# Mutating an antibody Fv against a Pandoraea DUF1488 protein

The target is a DUF1488 domain-containing protein from Pandoraea: MQIEFPDHRPVFNYEDLTIEFAVVVNGRPIDCAVSAEALEDHFGAHSARADDLLHAFEHGRTDIEALTKQYLSMGLSGPVLLRSGHFRWVREAKRQEARR

The starting Fv, numbered sequentially along each chain: VH: QVQLVQSGAEVKKPGSSVKVSCKASGGSFSEHSISWVRQAPGQGLEYLGWISPVFGYAKYNEKFKGRVTITADKSTSTAYMELSSLRSEDTAVYYCARGLPMGWSGAGGLAYWGQGTMVTVSS VL: DVVMTQSPLSLPVTLGQPASISCRSSQSVIDFLGDNALYWFQQRPGQSPRRLIYKGRPSRSGVPDRFSGSGSGTDFTLKISRVEAEDVGVYYCMQGSGDLATFGQGTKLEIK

Backbone model:
């Protein structure tokens, strides 16, 4: 499975309160989103304002992309929505894998 | 602030092709899909398909597969819809509309619409 | 193909009274976010369509609060609490849950 993260600007969808970003899986683009709640809970956004959410996304981009890659590698095909619980779940799976 | 401006009205003969343009301003062109919708005189809205400008990835309504081609030019912030082998029943107003951010997951959104382009097919 | 069926197709309404338009989908319209990807558009005479309802709720800008959407499963409703003269036009539901959108047939709202 080939997973790539194009270097494109993320987009705030204020109707859904998500930051949308692109992922390419085996040459096909897949929609990915991270919720405003997850950005507030895990990446330091202090509000659901677009500039706060975009800043938090860019600051946490490496971690968000790593979690997206792990999510997809578990046999789940896109599109993907990352919420607060997904970040904790993926981190727990990584801890368990590392103990082996 | 997002505006979609379409090319002008066209009169075409049956069997020819038409290419309608949709120029976006006031926002990032490549970050959203562009959808195409048509409306025959006195009729409802009919969805044609969409494109992701950043990937050039397009999806088409099966009814029009083989006759419709949707493209995008990021350098001019312009999407295009080309309809070939025109018939009289293709007489309609053709709209572009801006869809959801990026990807394949939906043809939804359609928050901003162009002014429409009348295409008349007559012999 | 997801078929969207509107009723009524013609809706004469007295000014100041409520109006209600139904839309039924042939299958579930849940998108990957878990939302009902159902939209409502208004097309005034001679104008482009305008989005009123985004996934069952009013669009966040430019839409009067007298417009509301409701419903779940396959049955959805657009409500106008008090019809105004500017509300004359055709109303369309649309699903956008998958690769392609589909519209209902439209409901023509007129003031009687």

Every structure and binding outcome here is computed rather than measured.

## VH F55I and K59R

Q: Do VH F55I and K59R make this Fv a weaker binder?

A: No, predicted binding is about the same, so the starting design remains the reference, the best design so far. In CDR-H2, isoleucine keeps phenylalanine's contacts with target V24 and P29 but misses A22. VH K59 sits near the like-charged target R28, while its replacement finds no lasting partner.

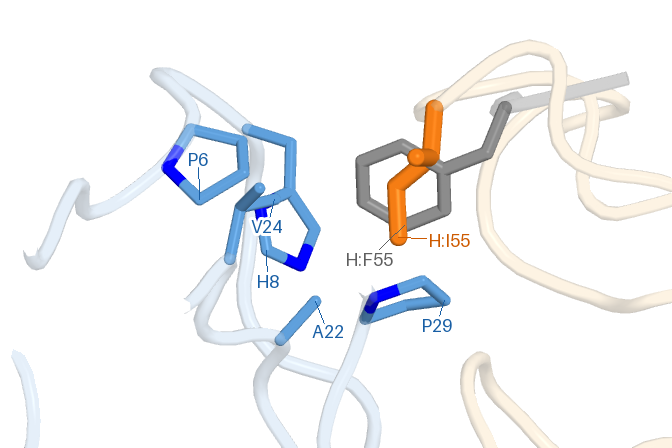
VH F55I near target A22, V24 and P29, with the old side chain gray, the new one orange and target residues blue. Only one of the repeated predictions is pictured each time, with dashes for its possible hydrogen bonds; only those that persist from model to model count as bonds in the text.

## VL F32W and R60F

Q: Where does the VL F32W, R60F variant land relative to the reference?

A: Above it in the predictions, so it becomes the reference. In CDR-L1, phenylalanine touches target P79 and V80, whereas the larger tryptophan spans D31, C32, A33 and P79. VL R60F gives up hydrogen bonds and a salt bridge to target E15 but still rests against Y14. Broader packing may outweigh those losses, though neither mutation is tested alone.

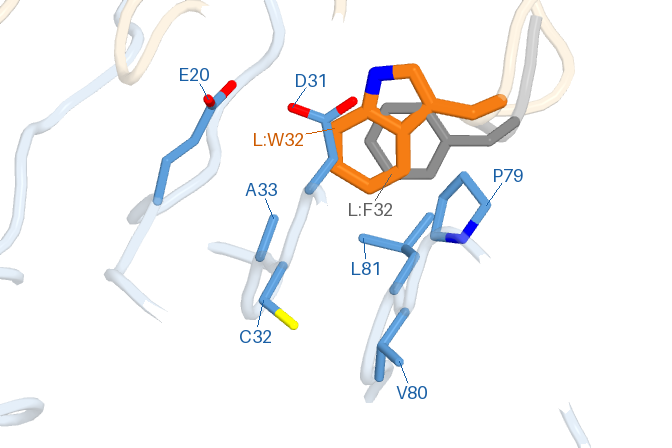
VL F32W near target D31, C32, A33 and P79.

## VL Y54F and K55V

Q: Do VL Y54F and K55V improve, impair or maintain binding?

A: They are predicted to impair it severely. In the reference, framework VL Y54 hydrogen-bonds to target D16, and VL K55 in CDR-L2 forms a salt bridge with it. Neither nonpolar replacement can make those bonds. That is a plausible cause, but the variant cannot be placed reliably on the target, so its contacts are unknown.

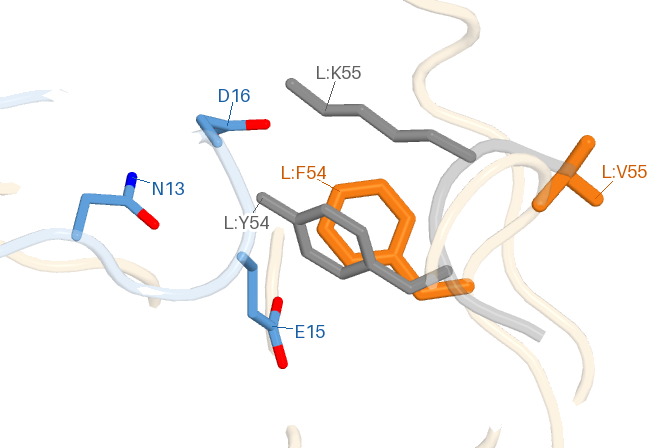
VL Y54F and K55V near target N13, E15 and D16.

## VL Y54N and F60Y

Q: Does the VL Y54N, F60Y variant lose affinity?

A: Yes, predicted affinity falls. The shorter asparagine hydrogen-bonds to target E15 but lacks tyrosine's packing and its bond to D16. VL Y60 loses hold of target Y14, and the salt bridge from VL R57 to target D16 also goes. Either mutation could be responsible.

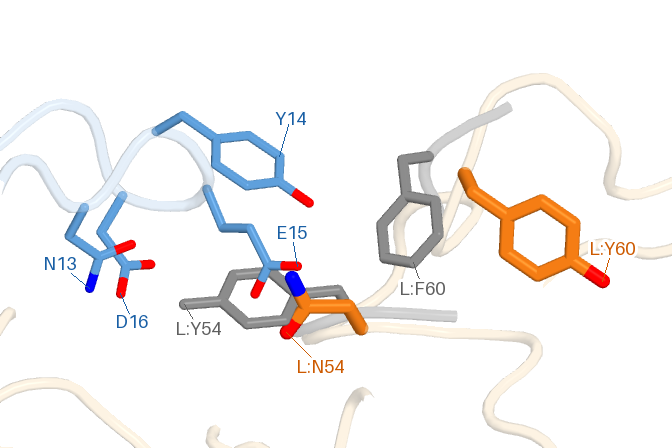
VL Y54N and F60Y near target Y14, E15 and D16.

## VH Y57W

Q: Does the VH Y57W variant bind less well than the reference?

A: No, it is predicted to bind about as well, and the reference stays. This CDR-H2 tyrosine has no persistent contact in the current reference. Tryptophan reaches target P29, but the added contact appears to be worth little.

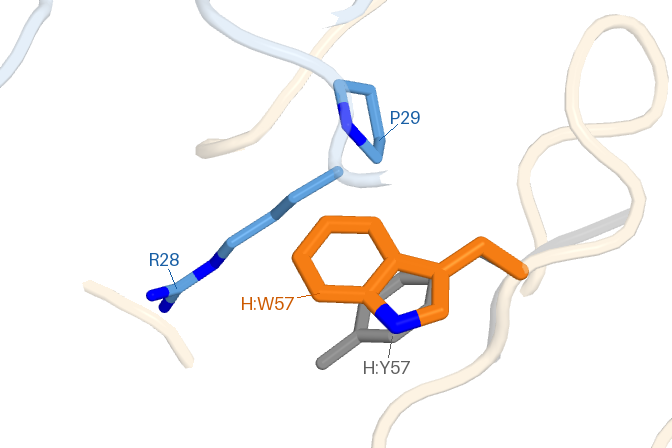
VH Y57W near target R28 and P29.

## VH P101S

Q: Does VH P101S make the Fv a weaker binder?

A: No, it is modelled as a stronger one and becomes the reference. This CDR-H3 proline lies against target V11, N13 and E20 but cannot donate a hydrogen bond, whereas serine forms one with E20. VH E31 gains a salt bridge to target R9 and VH L100 meets target Y14 and E15, although VH W104 leaves target P29. Both the new bond and a resettled loop may help.

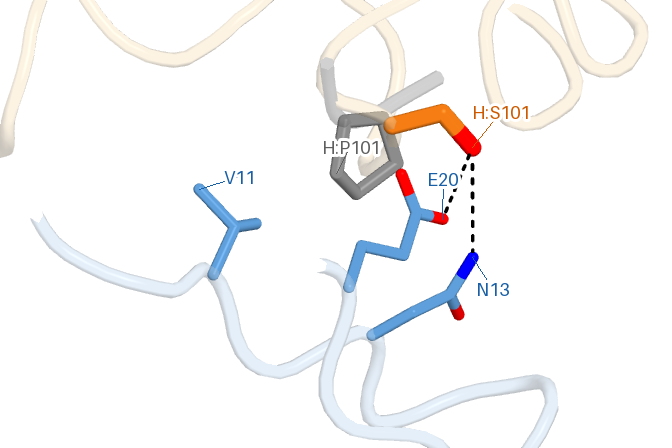
VH P101S near target V11, N13 and E20.

## VH F55I and VL K55N

Q: Where does the VH F55I, VL K55N variant land relative to the reference?

A: Below it, as computed. Isoleucine trades target A22 for V24 and keeps P29, while neutral asparagine drops the salt bridge to target D16. VH W104 gains contacts along target P29 to D31, but VH S101 loses its bond to target E20. Since VH F55I was tolerated in an earlier pairing, the missing lysine charge is the likelier cause.

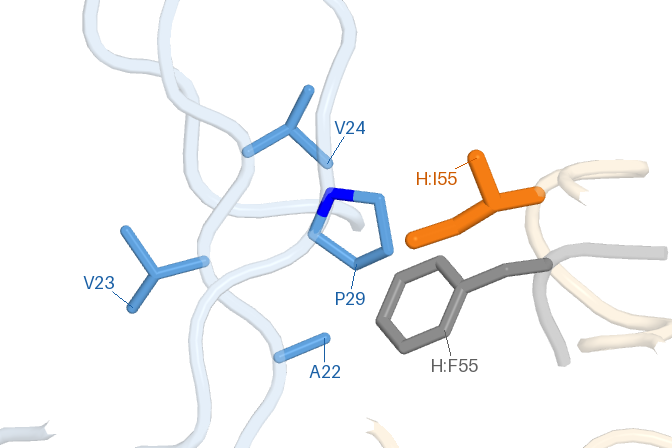
VH F55I near target A22, V24 and P29.

## VL Y54R

Q: Is VL Y54R expected to improve, impair or maintain binding?

A: It is expected to maintain it, and the reference keeps tyrosine. Arginine still leans on target E15 and replaces the hydrogen bond to D16 with salt bridges to both acids. This acidic patch seems to accept either side chain, perhaps because both reach D16 with a polar group.

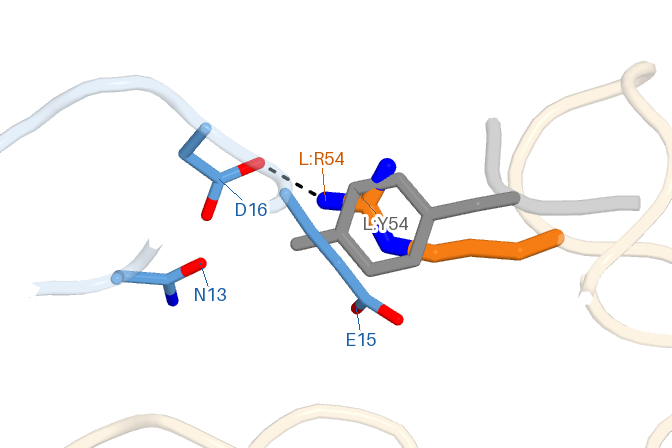
VL Y54R near target N13, E15 and D16.

## VH M102G and VL F60D

Q: Does the VH M102G, VL F60D variant lose affinity?

A: Yes, a loss is predicted. In CDR-H3, methionine covers target V11, E20, F21 and A22, and glycine retains only the backbone hydrogen bond to E20. VL D60 gives up phenylalanine's contact with target Y14. Both mutations remove hydrophobic packing, which new contacts from VH W104 apparently cannot replace.

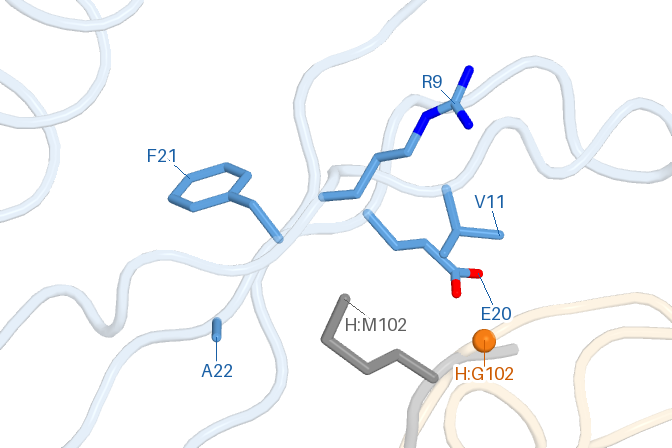
VH M102G near target V11, E20, F21 and A22.

## VL L33N and Y54R

Q: Does the VL L33N, Y54R variant bind less well than the reference?

A: Yes, less well in the predictions. Arginine again pairs with target E15 and D16, and because it makes little difference alone, suspicion falls on VL L33N in CDR-L1. Leucine touches target D16 and L81. Asparagine keeps L81 and makes a backbone hydrogen bond with target R83, but loses D16. A polar amide may be a poorer neighbour for the nonpolar L81.

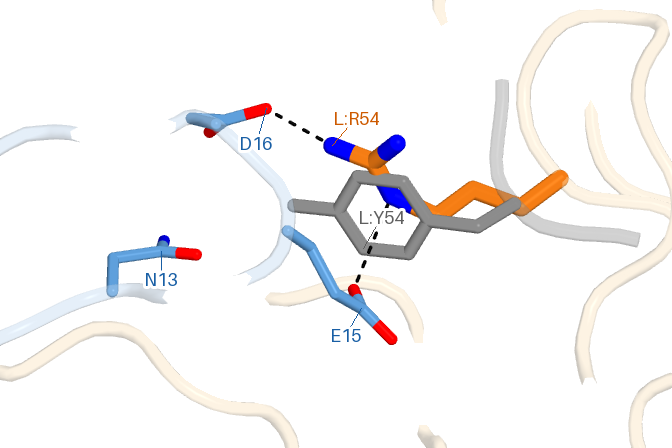
VL Y54R beside target N13, E15 and D16.

## VH E31D and G103S

Q: Do VH E31D and G103S weaken the binder?

A: No, they are predicted to strengthen it, and both join the reference. In CDR-H1, the shorter acid keeps the salt bridge to target R9 and the contact with V11 while releasing H8. VH S28 also gains a hydrogen bond to target R9. In CDR-H3, glycine only grazes target E20 and D31, whereas serine hydrogen-bonds to the latter. These added bonds may explain the gain, but the credit cannot be divided.

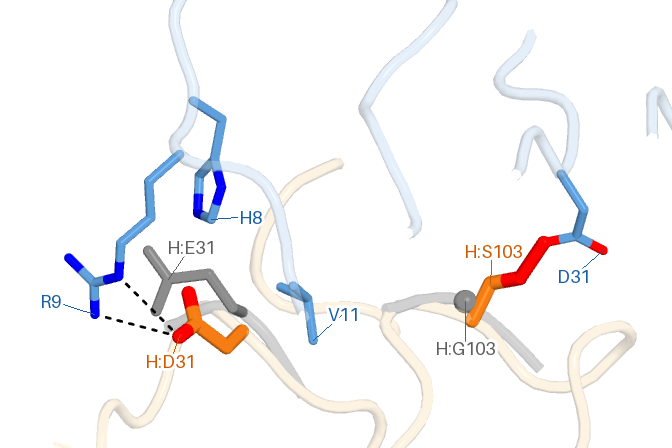
VH E31D and G103S near target H8, R9, V11 and D31.

## VH S30L and L100H

Q: Where does the VH S30L, L100H variant stand against the reference?

A: On par in the predictions, so neither mutation is kept. VH S30 only brushes target H8, and leucine there finds no stable partner. VH H100 preserves the contacts with target Y14 and E15 and adds a hydrogen bond to Y14, without evident net benefit.

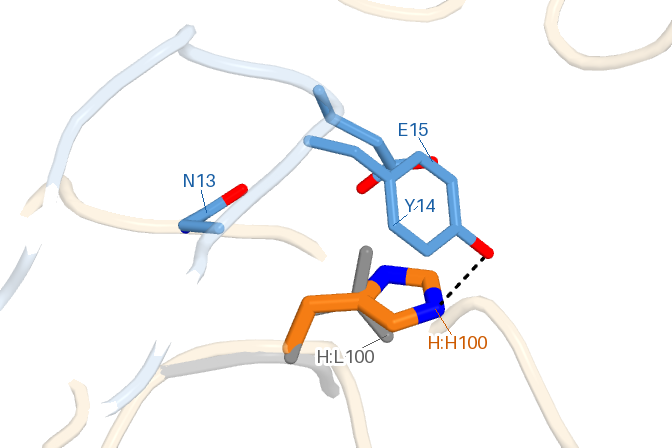
VH L100H near target N13, Y14 and E15.

## VH M102G and VL W32F

Q: Are VH M102G and VL W32F likely to improve, impair or maintain binding?

A: They impair predicted binding. Glycine again removes methionine's packing against target V11 and E20 to A22, and VH S101 and S103 lose their bonds to target E20 and D31. VL F32 keeps tryptophan's contacts except target C32. The CDR-H3 losses look more serious, though neither mutation is isolated.

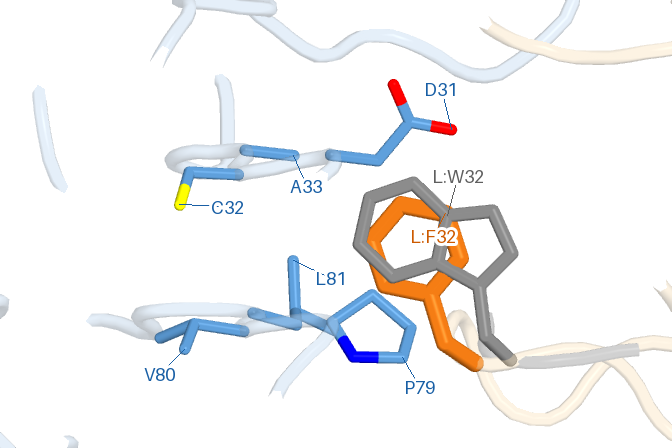
VL W32F near target D31, C32, A33 and P79 to L81.

## VH D31R and VL D35N

Q: Does the VH D31R, VL D35N variant lose affinity?

A: Yes, computed affinity drops. Arginine keeps contact with target V11 and bonds to the backbone of P10, but it turns the salt bridge with target R9 into a meeting of positive charges. VH S28 loses its bond to R9 too. VL D35N removes a like charge beside target D16, but any relief seems too small to compensate.

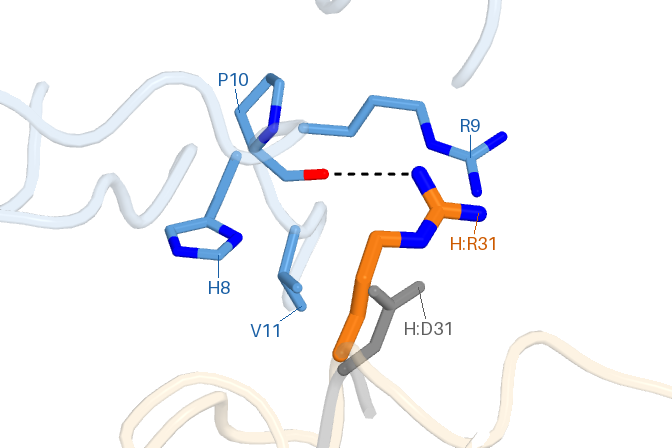
VH D31R near target R9, P10 and V11.

## VH G106P and VL Y54F

Q: Does the VH G106P, VL Y54F variant bind less well than the reference?

A: Yes, it is modelled as binding less well. Without the hydroxyl, VL F54 still touches target E15 but loses D16. Neither residue at VH 106 holds a target contact, yet VH S105 loses its bond to target D31, perhaps because proline constrains CDR-H3. Either loss could matter.

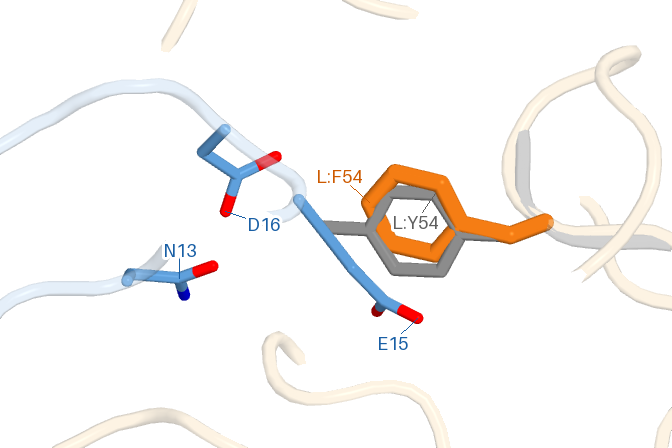
VL Y54F near target N13, E15 and D16.

## VH E31D, P101S and G103S with VL F32W and R60F

The best design carries these mutations and is predicted to bind far better than the start, with a confidently modelled interface: VH: QVQLVQSGAEVKKPGSSVKVSCKASGGSFSDHSISWVRQAPGQGLEYLGWISPVFGYAKYNEKFKGRVTITADKSTSTAYMELSSLRSEDTAVYYCARGLSMSWSGAGGLAYWGQGTMVTVSS VL: DVVMTQSPLSLPVTLGQPASISCRSSQSVIDWLGDNALYWFQQRPGQSPRRLIYKGRPSFSGVPDRFSGSGSGTDFTLKISRVEAEDVGVYYCMQGSGDLATFGQGTKLEIK

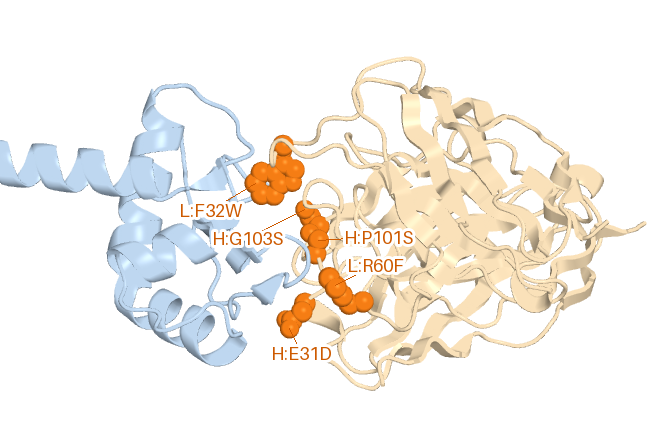
The final complex, with the target pale blue, the binder pale orange and side chains that differ from the start as orange spheres.

Q: What does this target want from a binder?

A: The predictions favor polar partners for its charged residues. Serines at VH 101, 103 and 105 bond to target E20 and D31, and an acid at VH 31 pairs with target R9. Target E15 and D16 suit VL R51, VL K55 and either tyrosine or arginine at VL 54.

They also favor hydrophobic packing: VH M102 across target V11, F21 and A22, VL W32 and L33 around target L81, and VH F55, or possibly isoleucine, against target P29.

Although the evidence mostly comes from paired mutations, the predictions argue against a positive charge at VH 31, glycine at VH 102, proline at VH 106, asparagine at VL 33, and side chains at VL 54 or 55 that give up their bonds to target D16.